The target is a cupin domain-containing protein from an unclassified Bradyrhizobium; cupins are small beta-barrel proteins. The binder is a nanobody of 112 residues, numbered sequentially along the chain shown.

Target sequence: MQQAVRDSSRIYEVERRSYYAARPGFRIAEMQISPTQCVPWHHHNEVQDTFYVISGKIRVTTRDPDEEVCLSVGQTYAVRPGRPHRVTNAGDSSAVFLVLQGLGDYDFVGLS
Starting nanobody: EVQLVESGGGLVQAGGSLRLSCVASGITSGEWNGAWYRQPPGNERDWVATILGGNTDYADSVKGRFTVSRDNAKNTLYLQMNSLEPEDTATYYCWDVEPQIWGQGTLVTVSS

Predicted structure:
């Protein structure tokens, strides 16, 4: 891969992503994923991910320790910095959720 | 290698105008969600303006005088600075949400 991509859709596809806030050290994104789309396995070196489900259902799968949490509307889950995780759609329709990311510099460290 | 390169800085008389450009290289095009910051001599880097999706926002000290805009096809972020004041003297940096990186800076000096 010779060039980085500005749009994270080159790393993984989503139906929609938008930002409510983005500053160095903090961002709030809204994401929409189809039943077959996912945020692949990754971790963040500095930021915590905090998920809040707006509609549909998502599944957050983690390592260190291995856990699987299904979230429905209004439910939240936080993944500490450094903890590998993946987000999949747990339903049969599009899921919409917020990802609050901070505090710290955002990165996306993919896993094999 | 991803780089943001600012240009358009220089010496200008108070009341004058400058247009800063920030060109992203080493990255494919996409919707630029980003910001301008400035670092006055001997001070911390301060937020100036943000463009996220269709929304713009400005620090109170520049509101009405500065305008942030972008050309996503050219991977370029702009800052139009009007009615410049000596207090606007600073190194101006652009910042990109995805990937999260800083430009190298361009010096703006506003003489009285």

The starting nanobody sat across the target's strand residues Arg17 to Arg27, the loop at Pro24, and the N-terminal stretch around Arg6 and Asp7. CDR3 carried most of the contact. Its Trp95 lay against the target's Ala22, Arg23 and Pro24, Val97 against Tyr19 and Ala22, and Glu98 formed a salt bridge with Arg27, while Asp96 formed one with Arg6. Leu52 in CDR2 covered Tyr19, Ala21 and Ala22. Framework residues Tyr37, Trp47 and Trp102 closed over Arg23 and Pro24.

All structures and outcomes here were computed with a structure prediction model, and no experiment has confirmed any of them.

## Round 1: G26N/T50W/V97W

The first substitutions touched all three binding loops. Gly26 in CDR1 and Thr50 in CDR2 made only slight contact, with the target's Ala4 and Arg23. Val97 in CDR3 lay against Tyr19 and Ala22, and its backbone hydrogen-bonded to Arg27.

With G26N/T50W/V97W made, the binder was predicted to bind the target far worse, so the starting design remained the parent. The model found no reliable placement, so the new contacts cannot be read. Two added tryptophans may simply have been too bulky, but the three changes were not separated.

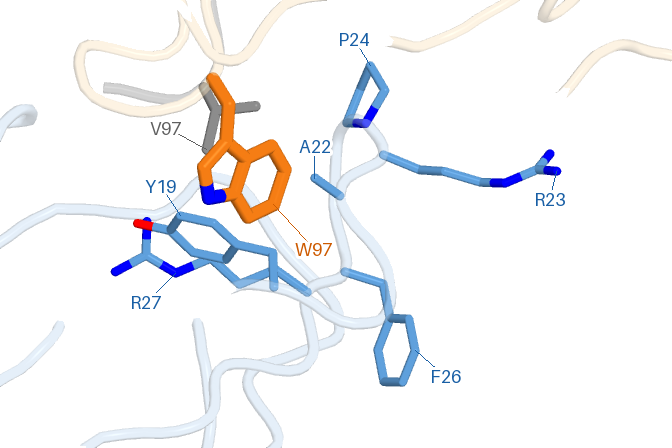
V97W, with the old side chain in gray, the new one in orange, and target residues including Tyr19, Ala22 and Arg27 in blue. Dashes in these pictures mark polar contacts in a single prediction; the description keeps to bonds found in a majority of the models.

## Round 2: L52W

This was a single substitution in CDR2. Leu52 lay against the target's Tyr19, Ala21 and Ala22.

The interface after L52W was, by prediction, plausibly far less stable, and the parent stayed. No dependable pose came back for Trp52. The likely reason is size: a large double ring replaced a mid-sized aliphatic chain facing two small alanines.

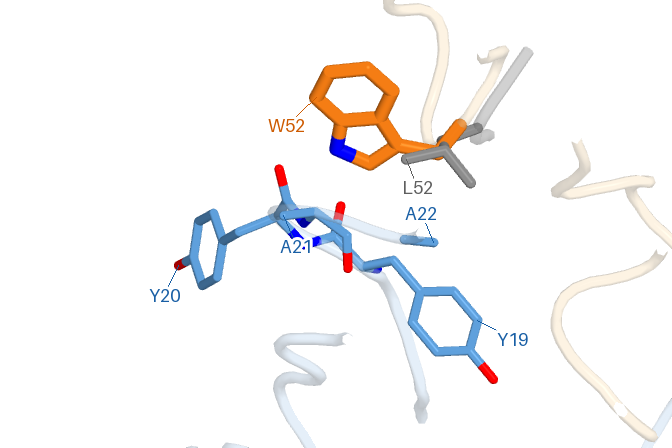
L52W beside the target's Tyr19, Tyr20, Ala21 and Ala22.

## Round 3: G26D/T28Q/L52F

Gly26 and Thr28, both in CDR1, made only slight contact, Gly26 with the target's Ala4 and Thr28 with Arg6 and Arg10. Leu52 still covered Tyr19, Ala21 and Ala22.

G26D/T28Q/L52F against the parent, in predicted binding: advantage to the parent, a plain one. Nothing was carried forward. The pose was again uncertain. Phe52 may have suffered from its bulk, as Trp52 seemed to, though either CDR1 change could have contributed.

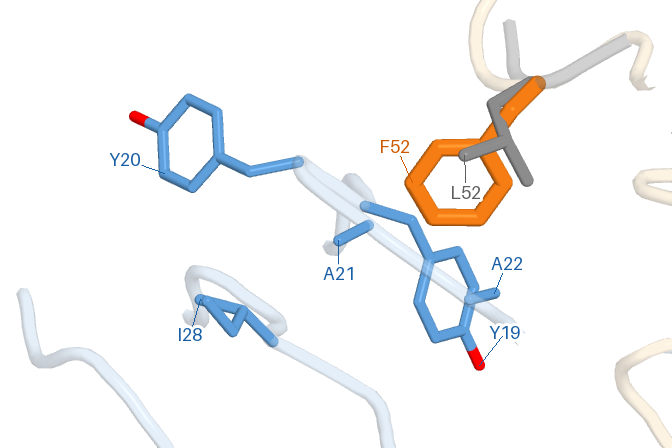
L52F, laid onto the earlier design's pose, near the target's Tyr19, Ala21, Ala22 and Ile28.

## Round 4: N33L/L52W/V97W

Asn33 in CDR1 lay against the target's Tyr19. Leu52 shared that tyrosine and added Ala21 and Ala22. Val97 touched Tyr19 and Ala22, with its backbone bonded to Arg27.

Predicted outcome for N33L/L52W/V97W: a large loss of affinity. The parent was kept. No trustworthy contacts were available for the variant. L52W had already cost as much alone, so it could account for this result without saying anything about Leu33 or Trp97.

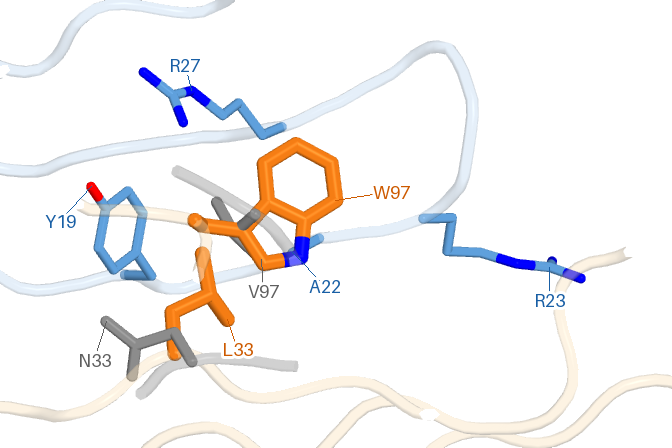
N33L and V97W near the target's Tyr19, Ala22, Arg23 and Arg27.

## Round 5: L52G

Position 52 was changed alone again, this time by removing the side chain that lay over the target's Tyr19, Ala21 and Ala22.

With L52G made, the binder was predicted to bind worse, a plain loss, and Leu52 stayed. The new pose was not reliable. Glycine has no side chain to cover the alanines, which probably explains the loss.

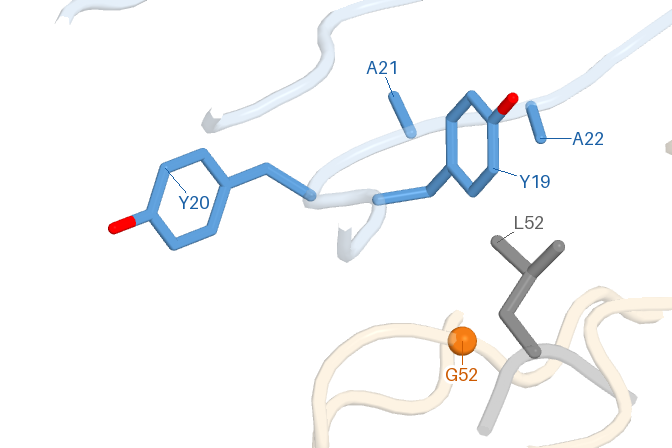
L52G beside the target's Tyr19, Tyr20, Ala21 and Ala22.

## Round 6: W32K/N33D/E98D

Trp32 lay against the target's Arg6, and Asn33 against Tyr19. Glu98 did more: a salt bridge with Arg27, hydrogen bonds to Tyr19 and to the backbone of Ser8, and contact with Arg6, all while sitting near the like-charged Asp7.

The interface after W32K/N33D/E98D was, by prediction, plausibly more stable, a plain gain. All three were carried forward into a new parent. The binder shifted. Lys32 had no steady contact and Asp33 only grazed Tyr19. Asp98 kept the Arg27 salt bridge and the Tyr19 hydrogen bond. Pro99 now met Arg6, and Gln100 hydrogen-bonded to Arg6 through its backbone and to the backbone of Arg23 through its side chain. Asp96 lost its salt bridge with Arg6, and Gln100 its contact with Tyr106. The shorter acid may suit the shifted pose, but the gain cannot be assigned to one change.

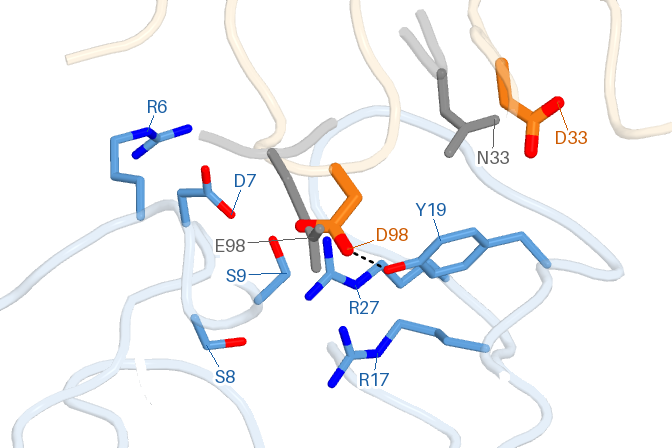
N33D and E98D near the target's Arg6, Asp7, Tyr19 and Arg27.

## Round 7: L52P/D98A/P99G

In the new parent, Leu52 lay against the target's Ala21 and Pro99 against Arg6 and Asp7. Asp98 held its salt bridge with Arg27 and its hydrogen bond to Tyr19.

L52P/D98A/P99G against the parent, in predicted binding: a large advantage to the parent, which stayed in place. The model gave no firm pose. Alanine cannot pair with an arginine, so the lost charge is a plausible contributor, though not an isolated one.

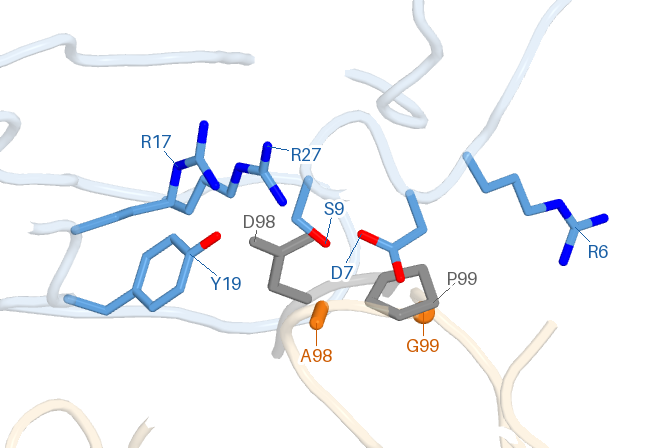
D98A and P99G near the target's Arg6, Asp7, Tyr19 and Arg27.

## Round 8: Q100Y

Gln100, late in CDR3, hydrogen-bonded to the target's Arg6 through its backbone, and through its side chain to the backbone of Arg23, Gly25 and Phe26.

Predicted outcome for Q100Y: a large gain of affinity. Tyr100 was carried forward. It lay against Pro24, Arg27, Asp105 and Tyr106, kept a backbone-to-backbone bond with Arg6, and used its side chain to hydrogen-bond to Asp105 and the backbone of Gly25. Asp98 gave up its salt bridge with Arg27, and Pro99 its contact with Arg6. Since this was the only change, the gain belongs to it. Tyrosine probably helped by combining an aromatic surface with a polar hydroxyl.

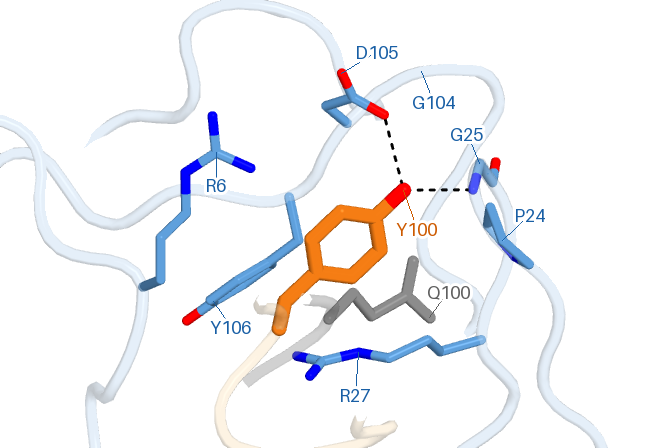
Q100Y among the target's Arg6, Pro24, Arg27, Asp105 and Tyr106.

## Round 9: G26S/I27P/Y100Q

Gly26 had no steady contact, and Ile27 only grazed the target's Asp7. Tyr100 held the broad set of contacts just described.

With G26S/I27P/Y100Q made, the binder was predicted to bind far worse, and the parent did not change. Ser26 and Pro27 found no steady contact. Gln100 hydrogen-bonded to the backbone of Arg23, Gly25 and Phe26 but lost the packing. Asp98 exchanged a salt bridge with Arg17 for one with Arg27, and Pro99 returned to Arg6. Loss of the aromatic ring is the likeliest cause, given what Q100Y did alone.

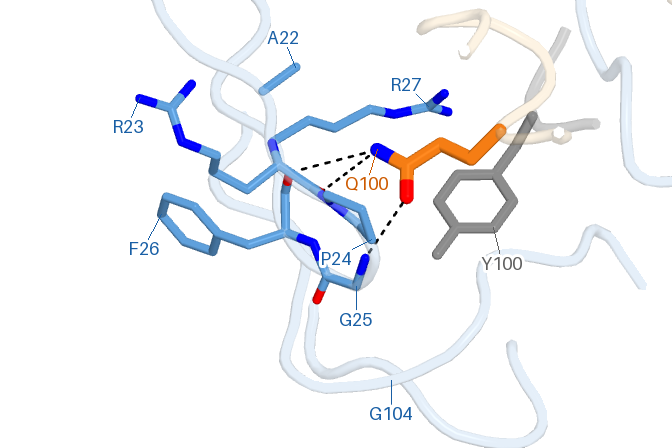
Y100Q near the target's Arg23, Pro24, Gly25, Phe26 and Arg27.

## Round 10: W95S/Y100S/I101S

Three CDR3 residues became serine. Trp95 lay against the target's Ala22, Arg23 and Pro24, Tyr100 spanned Pro24 to Tyr106, and Ile101 touched Arg6.

The interface after W95S/Y100S/I101S was, by prediction, plausibly far less stable, so the parent held. No pose could be trusted. The substitutions removed two aromatic side chains and one aliphatic one, and that loss of surface probably mattered, in shares that cannot be told apart.

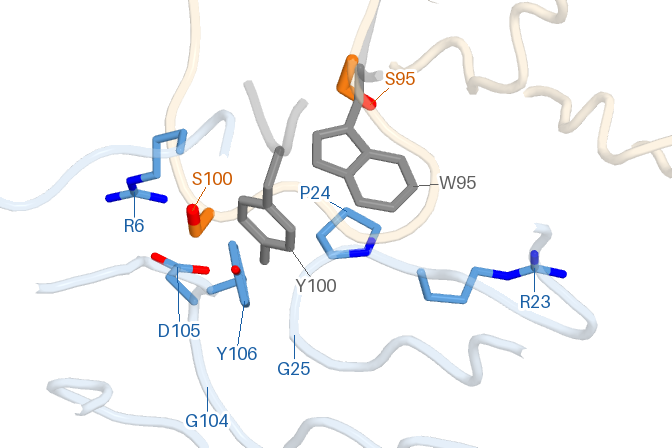
W95S and Y100S, laid onto the earlier design's pose, near the target's Arg23, Pro24, Asp105 and Tyr106.

## Round 11: G26S/I27P/L52V

Gly26 had no steady contact, Ile27 brushed the target's Asp7, and Leu52 lay against Ala21.

G26S/I27P/L52V against the parent, in predicted binding: advantage to the variant, a plain one. All three were carried forward. Ser26 hydrogen-bonded to Arg10, Pro27 touched nothing steadily, and Val52 covered both Tyr19 and Ala21. Val97 added contact with Arg27. Valine's compact, branched side chain may suit the small alanine surface, but no round separated it from the two CDR1 changes.

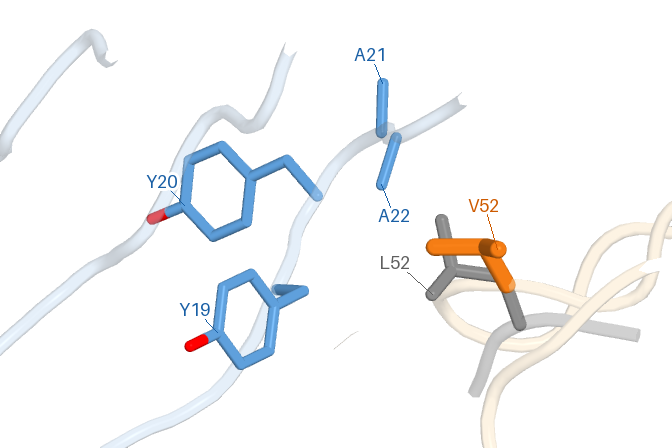
L52V beside the target's Tyr19, Tyr20, Ala21 and Ala22.

## Round 12: D33N/Y100M/I101F

Asp33 only grazed the target's Tyr19, and Ile101 lay against Arg6. Tyr100 now touched Arg6 as well as Pro24, Arg27, Asp105 and Tyr106.

Predicted outcome for D33N/Y100M/I101F: a large loss of affinity. The parent stayed. The variant's pose was unreliable. Methionine offers neither an aromatic ring nor a hydroxyl, which may be the main problem, though the other two changes remain possible causes.

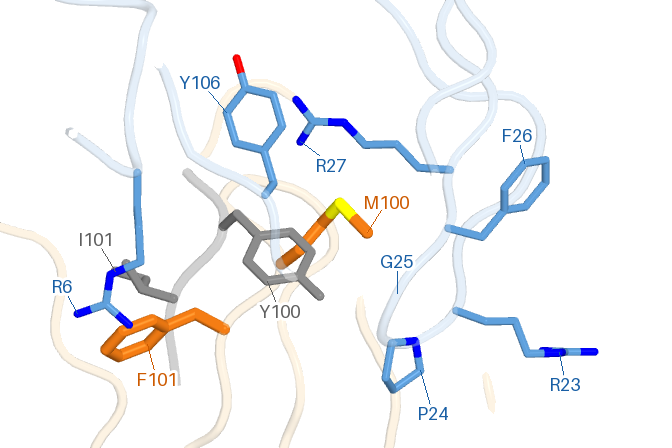
Y100M and I101F near the target's Arg6, Pro24, Arg27 and Tyr106.

## Round 13: S26R/G53N/P99N

Ser26 hydrogen-bonded to the target's Arg10, Gly53 grazed Tyr19, and Pro99 lay against Asp7.

With S26R/G53N/P99N made, the binder was predicted to bind far worse, and none of the three was kept. Arg26 lay directly against Arg10. Asn53 still only grazed Tyr19, and Asn99 made slight contact with Arg6 and Asp7. Nearby, Val97 lost Arg27, Asp98 lost its salt bridge with Arg17, and Tyr100 lost its backbone bond with Arg6 while gaining a bond to the backbone of Gly104. Like charges at position 26 probably hurt, but the share due to each change is unknown.

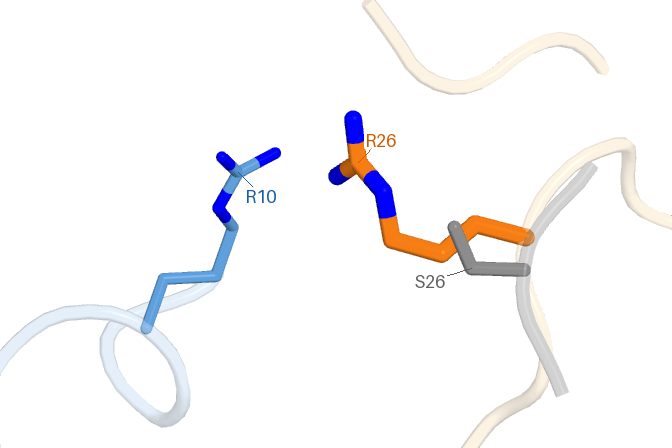
S26R facing the target's Arg10.

## Round 14: Y100Q

Tyr100 was replaced alone. It lay against the target's Arg6, Pro24, Arg27, Asp105 and Tyr106, with hydrogen bonds to Asp105 and the backbone of Gly25.

The interface after Y100Q was, by prediction, plausibly far less stable, and Tyr100 stayed. Gln100 bonded to Arg6 through its backbone and to the backbone of Gly25 and Phe26 through its side chain, but of the packing only Arg27 remained. Asp98 regained Arg27 and Pro99 regained Arg6, while Ser26 lost its bond to Arg10 and Val97 its contact with Arg27. Polar bonds apparently did not make up for the missing ring.

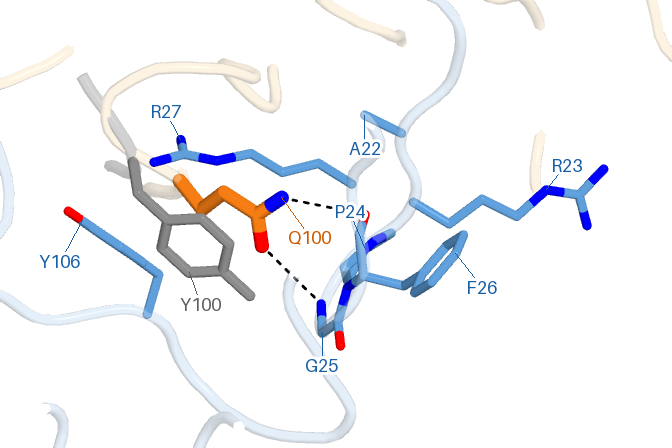
Y100Q near the target's Pro24, Gly25, Phe26, Arg27 and Tyr106.

## Round 15: G53M/D98Y/Y100W

Gly53 grazed the target's Tyr19. Asp98 formed a salt bridge with Arg17 and a hydrogen bond to Tyr19, and Tyr100 kept its wide contact.

G53M/D98Y/Y100W against the parent, in predicted binding: a large advantage to the parent, which was kept. No firm pose emerged. Tyr98 has no negative charge to offer Arg17, a plausible source of loss, but Trp100 and Met53 cannot be excluded.

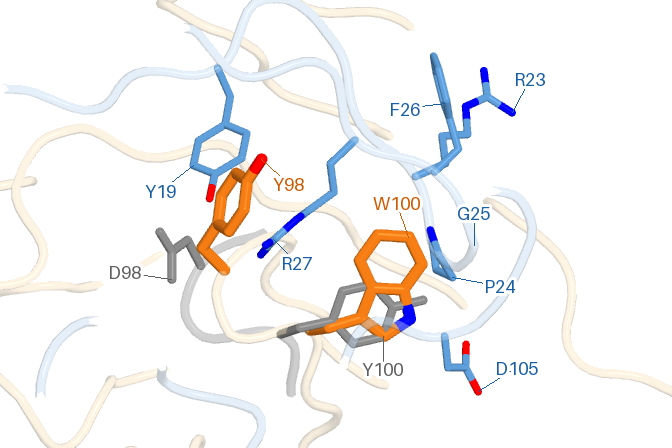
D98Y and Y100W, laid onto the earlier design's pose, near the target's Tyr19, Pro24, Arg27 and Asp105.

## Round 16: V52W/Y100F/I101Q

Val52 covered the target's Tyr19 and Ala21, Ile101 lay against Arg6, and Tyr100 combined packing with its hydrogen bond to Asp105.

Predicted outcome for V52W/Y100F/I101Q: a large loss of affinity. The parent remained. Its new contacts could not be resolved. Trp52 had already failed alone in the starting design, probably through bulk, so this round does not show what losing only the tyrosine hydroxyl would cost.

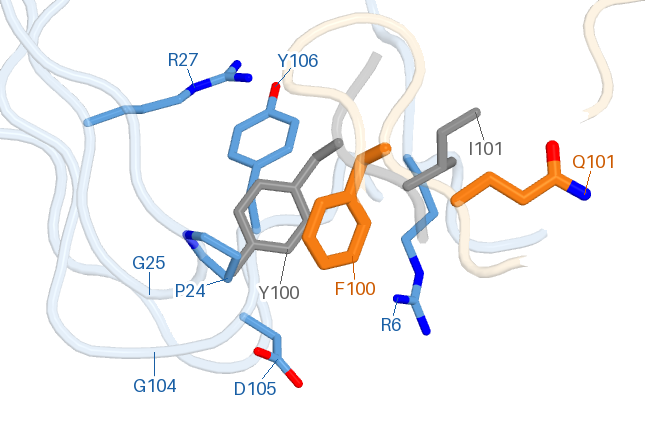
Y100F and I101Q near the target's Arg6, Pro24, Arg27, Asp105 and Tyr106.

## Round 17: P99Y

Pro99, between Asp98 and Tyr100, lay against the target's Asp7. It was the only residue changed.

With P99Y made, the binder was predicted to bind far worse, and Pro99 stayed. Tyr99 still lay against Asp7, but Val97 lost Arg27, Tyr100 lost its backbone bond with Arg6, and Asp98 moved away from Asp7. The larger side chain may have disturbed its neighbors, since its own contact survived.

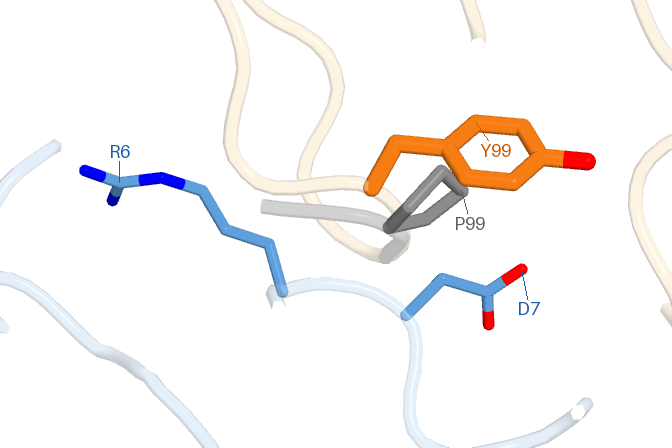
P99Y near the target's Arg6 and Asp7.

## Round 18: S26L/D57K/D98N

Ser26 hydrogen-bonded to the target's Arg10, and Asp57 in CDR2 had no steady contact. Asp98 held its salt bridge with Arg17 and its hydrogen bond to Tyr19.

The interface after S26L/D57K/D98N was, by prediction, plausibly far less stable, and the parent was unchanged. The pose was not dependable. Asparagine is close to aspartate in size but uncharged, so the lost salt bridge is a reasonable suspect, alongside the two other changes.

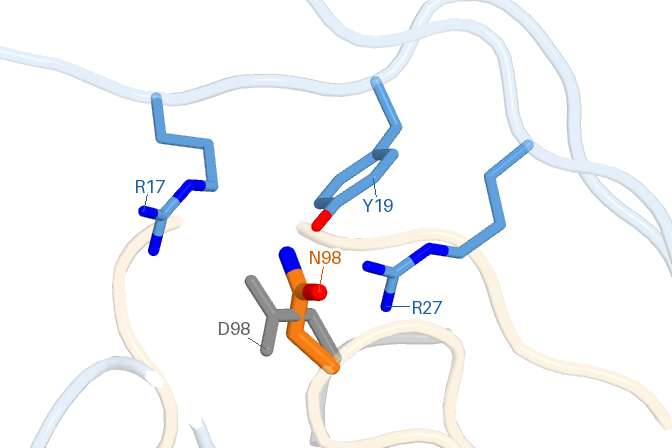
D98N, laid onto the earlier design's pose, near the target's Arg17, Tyr19 and Arg27.

## The design that stood

The best design overall was the parent set in round 11. It carries G26S/I27P/W32K/N33D/L52V/E98D/Q100Y and is predicted to bind far better than the starting nanobody.

Final nanobody: EVQLVESGGGLVQAGGSLRLSCVASSPTSGEKDGAWYRQPPGNERDWVATIVGGNTDYADSVKGRFTVSRDNAKNTLYLQMNSLEPEDTATYYCWDVDPYIWGQGTLVTVSS

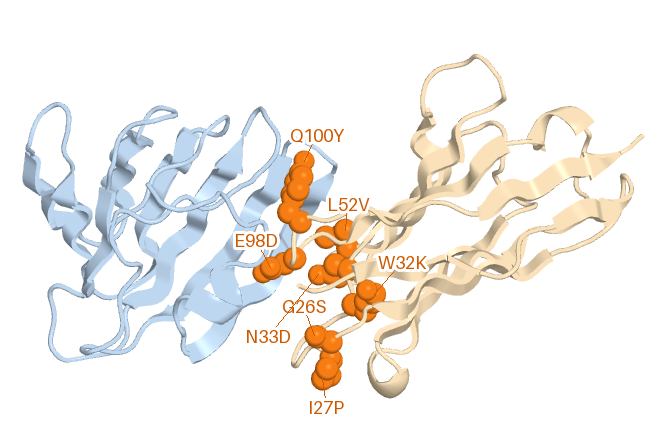
The whole final complex, with the target in pale blue, the binder in pale orange, and the side chains that differ from the start as orange spheres.

## What this target wants from a binder

The predictions favor, above all, a tyrosine at binder position 100, where the target's Pro24, Arg27, Asp105 and Tyr106 offer both packing and polar partners. This is the firmest lesson: the change from glutamine helped greatly alone, and its reversal hurt greatly alone. Serine, methionine, tryptophan and phenylalanine appeared only in losing combinations, so their own costs are unknown.

Position 52 faces the target's Tyr19 and Ala21 and favors a compact aliphatic side chain. Tryptophan and glycine each lost alone, one probably too large and the other too small. Valine sits in the best design, but its advantage over leucine was never isolated.

Position 98 favors a short acid near the target's Arg17, Arg27 and Tyr19. Alanine, tyrosine and asparagine all fell in losing groups, which fits a need for negative charge without proving it. Proline at 99 is worth keeping: tyrosine there lost heavily alone, and glycine and asparagine lost in company.

Trp95, Val97 and Ile101 supply nonpolar contact around the target's Ala22, Pro24 and Arg6. Every combination that replaced one of them lost, though none was tested alone. At position 26, a small polar serine can reach the target's Arg10, while a positive charge there is best avoided.